Q: How does a binder grip a site made mostly of loops, where acidic and basic side chains mix with a few nonpolar ones? Polar groups must give up water to pair, and there is little greasy surface to bury. The target is bacteriophage lambda head decoration protein D, from Actinomycetes, possibly a single domain of it.

The target sequence is: MEGIAQTRTEYGSGNRRWLGDLHGLNSTEGGTLNGALFPAGTFPDGLVRSGTDLGRVTASGLLGPYDNAATDGRQTCVGHLVSDQVVTATSRNDAALLNHGAVVRTYLPTGSGHDAAAEADLPGIRYRNA

The starting design, a helical minibinder of 81 residues, is: SSDEFAKMLNELQGAAQAINPEVGDFTIDFALEYLRERGAIGNYGSISEREFLEEVKRRLLEKFPQYREELERLFRERFGL

Predicted starting complex, target first:
Amino acid sequence: MEGIAQTRTEYGSGNRRWLGDLHGLNSTEGGTLNGALFPAGTFPDGLVRSGTDLGRVTASGLLGPYDNAATDGRQTCVGHLVSDQVVTATSRNDAALLNHGAVVRTYLPTGSGHDAAAEADLPGIRYRNA
Amino acid sequence: SSDEFAKMLNELQGAAQAINPEVGDFTIDFALEYLRERGAIGNYGSISEREFLEEVKRRLLEKFPQYREELERLFRERFGL
């Protein structure tokens, strides 16, 4: 525990402190981020942080930010982004998302969009506070 | 192009992550700070890619001397440095 906690407390904005265990990393799902879906106001510098809640646009199959108010499919959270990704308005980023395991919701990044509805969408994840 | 630069950044971060998660986390943060300081966010063509990679390499070796061998191999094999 102490060694893992020290590693996870090392400074770095891509820190995976939100991961409650490593179990889910053995079977993460792959997907493709559509960079156009990540507005600069919420994702400055094009940086989508590790832990960001993701939704899939039904028509394209591409991933964007989870948005409970969306009507294009992104209103259903499909997982948490595993690693930081830099996007542009035209980029397509192959990425892994976590949909099973444990998440410390306290450490999800600012701007993740996480809410109780997202947790209900992911019954394979056990959520807790730090 | 901006897409090609972003792809290079994501490849660099991913390779650094494979050495150690802390190295990967630091790499993307430093890279974006370097670009921000030079007004290059959204205008990556204004940046010398080689100078950028050399500075990232220098800073990573300074921060993570325990991963010197892995870092030197990464830059040599992936980026010709």

A: Each step mutates the working design, meaning the best one so far, and is compared with it. All structures and shifts in binding are computed predictions, and none has been checked by measurement.

Q: What does D25N, in the binder's second helix, do?

A: It ranks worse, so the starting design stays. Binder D25 lies against target G12 and G14, and with asparagine there the complex has no reliable predicted arrangement. The two side chains are similar in size, which suggests that the carboxylate matters beside this loop.

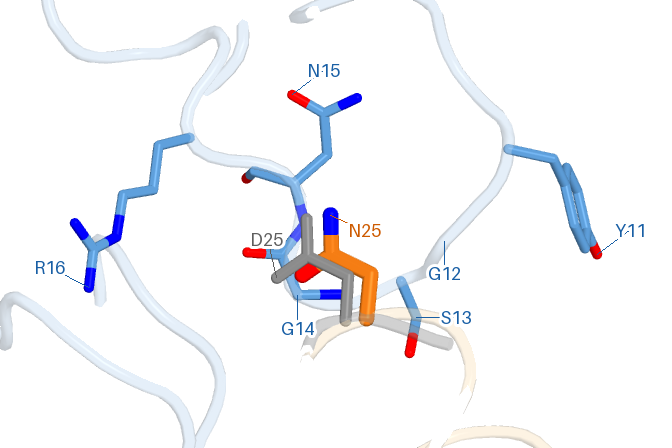
D25N laid onto the earlier pose near target G12 and G14, with the old side chain gray, the new one orange and target residues blue. These views use one predicted model apiece and draw its polar contacts as dashes; a bond that most other predictions lack is treated as absent in the text.

Q: And D3S with N10D, both in the first helix?

A: That variant is a far poorer predicted binder, with no dependable pose. Binder D3 hydrogen-bonds to target T88 and T90, and binder N10 to the backbone of target V86. Serine has less reach, and aspartate lacks asparagine's hydrogen-bond donor, so either mutation could be responsible.

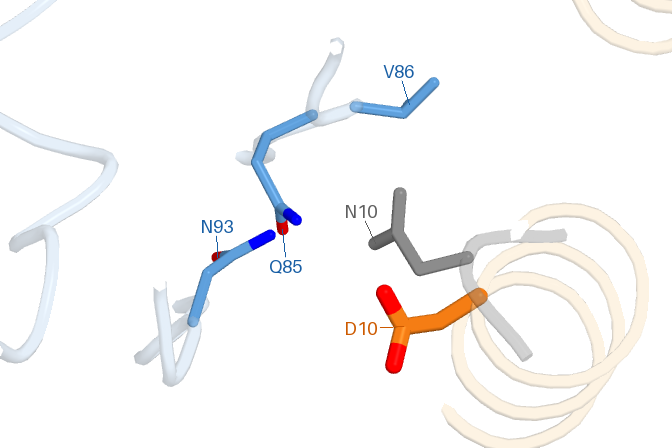
N10D overlaid on the earlier pose, beside target Q85, V86 and N93.

Q: What about D3V with Q13H, along the same helix?

A: The pair ranks better and becomes the working design. Binder V3 loses the hydrogen bonds but still rests on target T90, while binder H13 sits against target D84, which glutamine only grazed. Elsewhere, binder L9 meets target V86, and binder Q17 and D25 gain hydrogen bonds to target S83 and N15, respectively. Neither mutation can be credited alone.

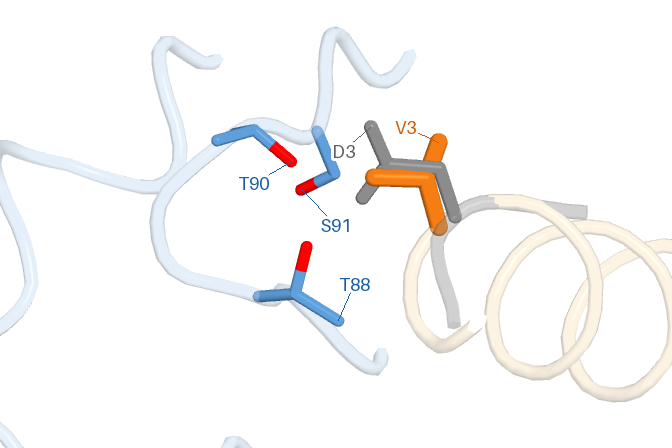
D3V beside target T88, T90 and S91.

Q: How does F26W in the second helix fare with K63Q in the third?

A: It ranks far worse, and the binder cannot be placed with confidence. Neither original residue touches the target consistently, so the contacts do not explain the loss.

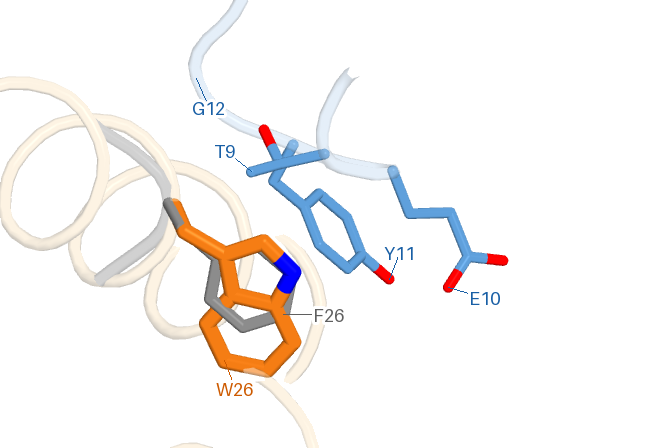
F26W superimposed on the earlier pose, near target E10, Y11 and G12.

Q: Suppose the second helix takes P21V and R36Q.

A: The design is predicted to bind far more weakly, and its pose is uncertain. Binder P21 has no regular partner, but binder R36 forms a salt bridge with target D45. Neutral glutamine cannot supply that charge pairing, a plausible cause, though the valine may contribute.

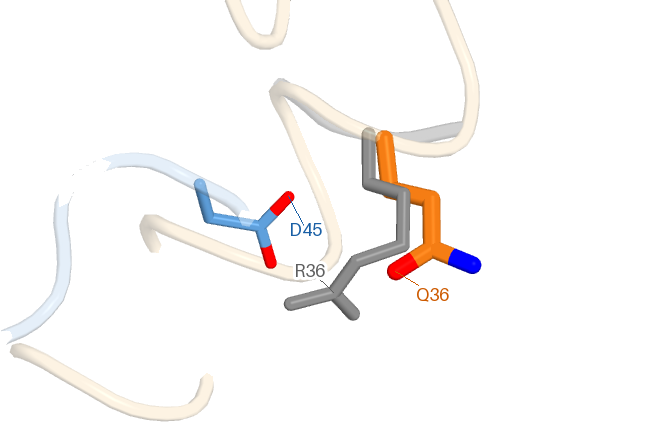
R36Q laid onto the earlier pose beside target D45.

Q: What happens with N10L and D25T?

A: They rank far worse, leaving no trustworthy pose. Leucine's side chain cannot replace the hydrogen bond from binder N10 to the target V86 backbone. Threonine removes the charge of binder D25 and may not preserve its bond to target N15.

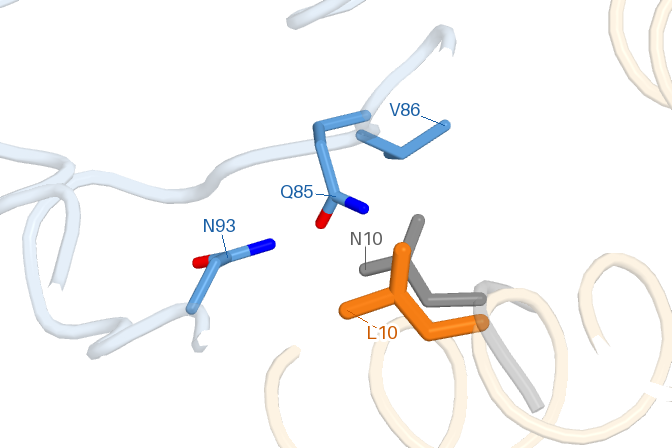
N10L placed on the earlier pose, with target Q85, V86 and N93.

Q: And L9A in the first helix, with F30V in the second?

A: This is a far poorer predicted binder, with no clear placement. Binder L9 leans on target V86, while binder F30 has no lasting target contact. Both mutations shrink nonpolar side chains, which might loosen the interface or the binder's own packing.

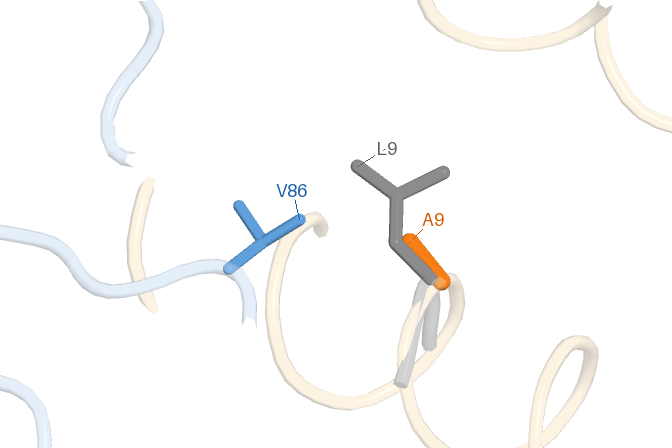
L9A overlaid on the earlier pose next to target V86.

Q: What comes of A6G with E22Q?

A: The variant ranks worse and adopts a different pose. Binder A6 brushes target V86 and T88, whereas the glycine lightly meets target H23. Binder position 22 has no steady partner either way. Glycine may destabilize the first helix, but this step does not isolate it.

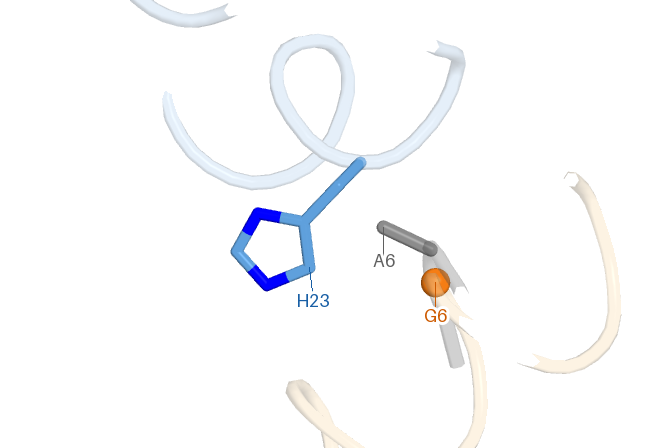
A6G near target H23, with the old binder laid onto the new pose.

Q: What does N10H do by itself?

A: It is predicted to bind far more weakly, with no reliable pose. Histidine can form hydrogen bonds, but its ring may not fit where binder N10 meets the target V86 backbone. Together with the aspartate and leucine variants, this suggests a need for a small, neutral amide.

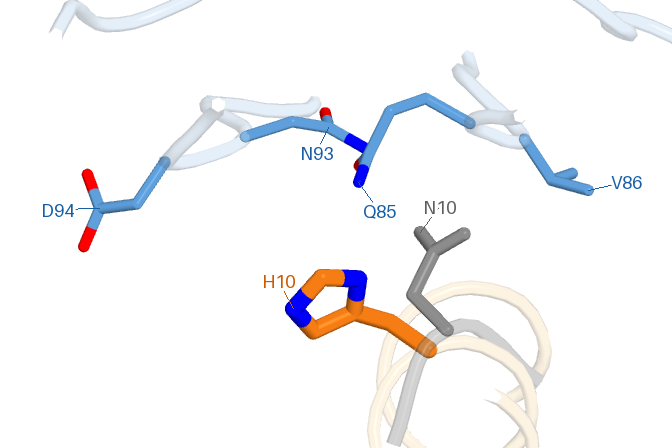
N10H superimposed on the earlier pose, among target Q85, V86, N93 and D94.

Q: How about F26W paired with I41P, in a binder loop?

A: That pair ranks far worse, and its placement is doubtful. Binder I41 rests against target D45, and proline could remove that contact or bend the loop. Binder F26 has no steady partner to lose. Tryptophan there has now appeared in two poorer variants, though never alone.

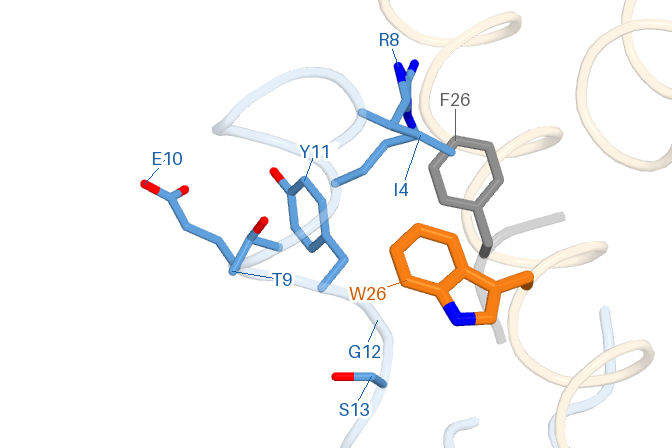
F26W with target residues including R8, T9, E10 and Y11.

Q: And L32N with I41F?

A: The result is a far poorer predicted binder, without a dependable pose. Binder L32, in the second helix, nestles against target L47 and V86, a nonpolar patch that probably suits asparagine badly. Phenylalanine also adds bulk where binder I41 meets target D45.

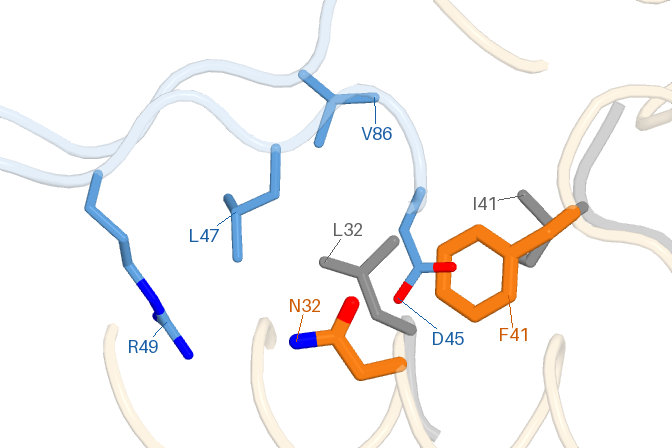
L32N and I41F laid onto the earlier pose, with target D45, L47, R49 and V86.

Q: What does L9I do alone?

A: It ranks far better and joins D3V and Q13H in the working design. Binder I9 only skims target V86, where leucine made fuller contact, but binder V3 now reaches target S91 and binder N10 lies against target Q85. Isoleucine branches closer to the backbone and may adjust how the first helix sits. Its own contact does not explain the gain.

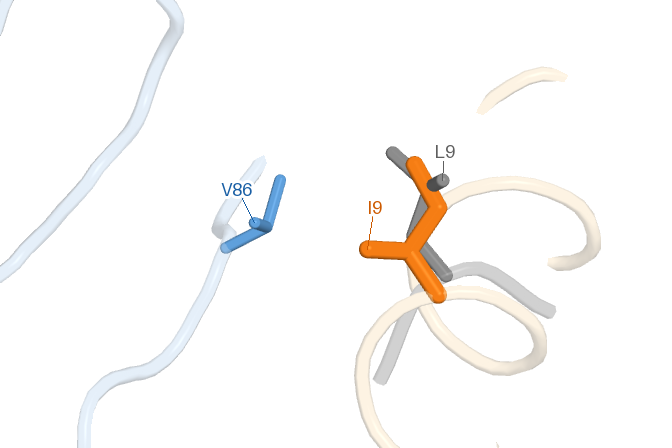
L9I beside target V86.

Q: What about H13F with K63Q?

A: That variant is predicted to bind far more weakly, and no pose is convincing. Binder H13 lies against target D84, whose carboxylate probably prefers a polar ring to a phenyl group. Binder K63 has no steady target contact, but K63Q also appeared in an earlier poorer variant and cannot be cleared.

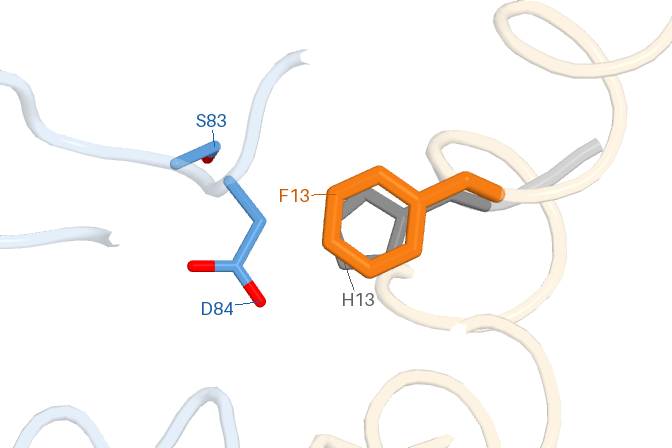
H13F overlaid on the earlier pose near target S83 and D84.

Q: How do A6N and E37Q fare?

A: They rank far worse, with the binder's position unresolved. Binder A6 just reaches target V86 and T88, so asparagine might crowd that space. Like glycine, it also favors helices less than alanine does. Binder E37, in the second helix, has no regular partner, and its share is unknown.

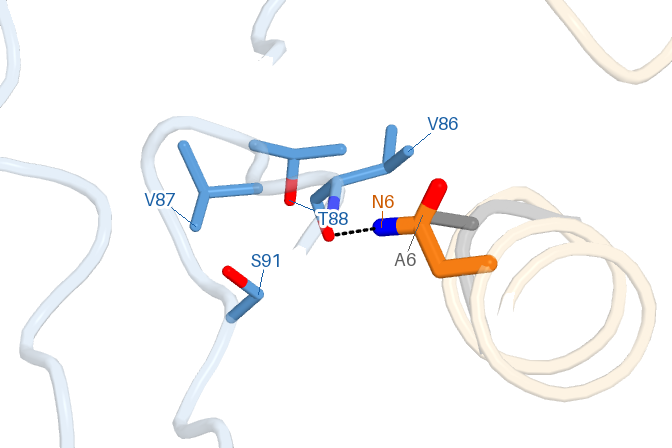
A6N with target V86, V87, T88 and S91.

Q: What follows from V3D with P21D?

A: The design is predicted to bind more tightly, and both mutations are carried forward. Binder D3 recovers its hydrogen bonds to target T88 and T90 while staying against T90 and S91. Binder D21 forms a salt bridge with target R16, where proline had no partner, and binder Q17 now rests on that arginine too. Either mutation could supply the gain.

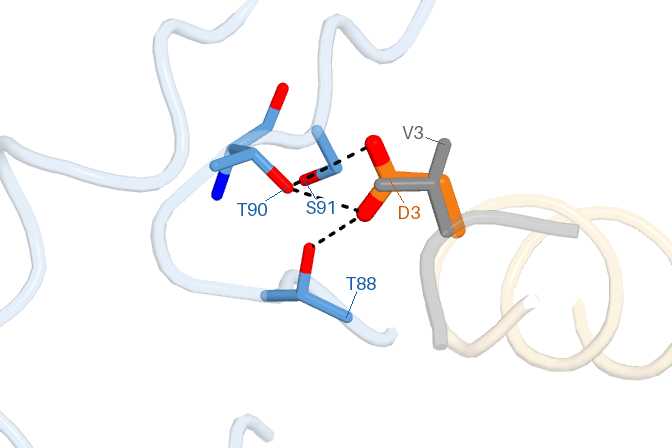
V3D beside target T88, T90 and S91.

Q: And Q17Y with R36E?

A: This ranks far worse and changes the pose. Binder Q17 had contacted target R16 and S83, while the tyrosine only grazes target R17. Binder E36 hydrogen-bonds to target S83 in place of the arginine's salt bridge with target D45. Repulsion from that aspartate may disfavor the old pose, although the tyrosine could matter too.

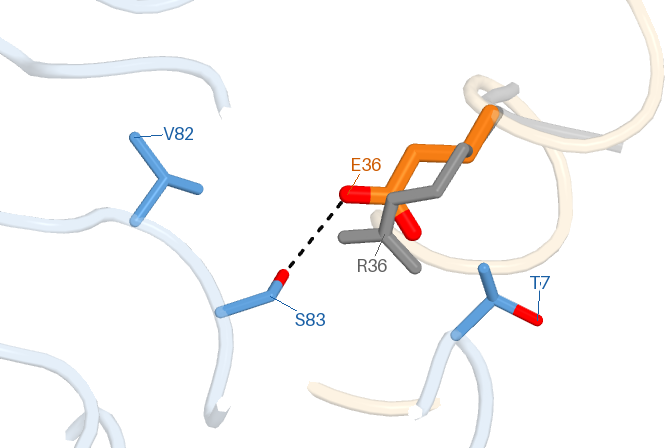
R36E near target T7, V82 and S83, with the old binder laid onto the new pose.

Q: Which design is best overall?

A: The one carrying L9I, Q13H and P21D, with position 3 back to aspartate. It ranks far better than the start, and its interface is predicted with confidence.

Its sequence is: SSDEFAKMINELHGAAQAINDEVGDFTIDFALEYLRERGAIGNYGSISEREFLEEVKRRLLEKFPQYREELERLFRERFGL

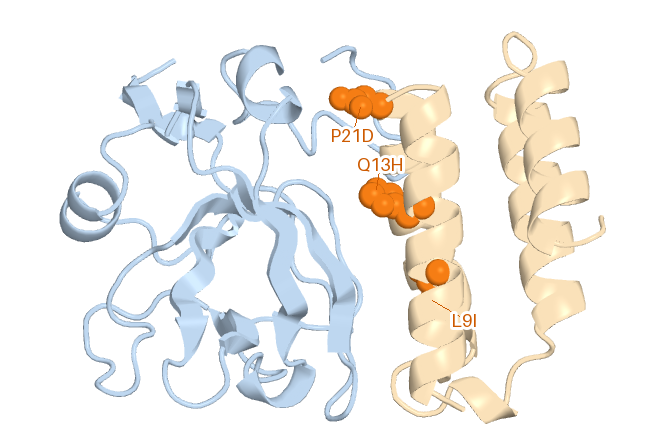
The whole final complex, with the target pale blue, the binder pale orange and side chains that differ from the start as orange spheres.

Q: What does this target want from a binder?

A: On the binder's first helix, the predictions favor asparagine at 10 for the target V86 backbone and isoleucine over leucine at 9, both supported by single mutations. Less directly, they favor alanine at 6, a polar ring at 13 against target D84, and glutamine at 17 for target S83. Binder position 3 accepts aspartate or valine.

On the second helix, they favor aspartates at 21, 25 and 29, facing target R16, N15 and R49, even though the latter two aspartates lie near the like charge of target D84. Nonpolar binder I28 and L32 cover target L47, binder F26, F30 and E33 gather around target Y11, and binder R36 pairs with target D45, alongside I41 from the binder loop.

The predictions argue against replacing binder N10 or neutralizing binder D25. With less certainty, because the mutations came in pairs, they also disfavor removing the positive charge at binder position 36, making 32 polar, enlarging 26, or shrinking 9 and 30.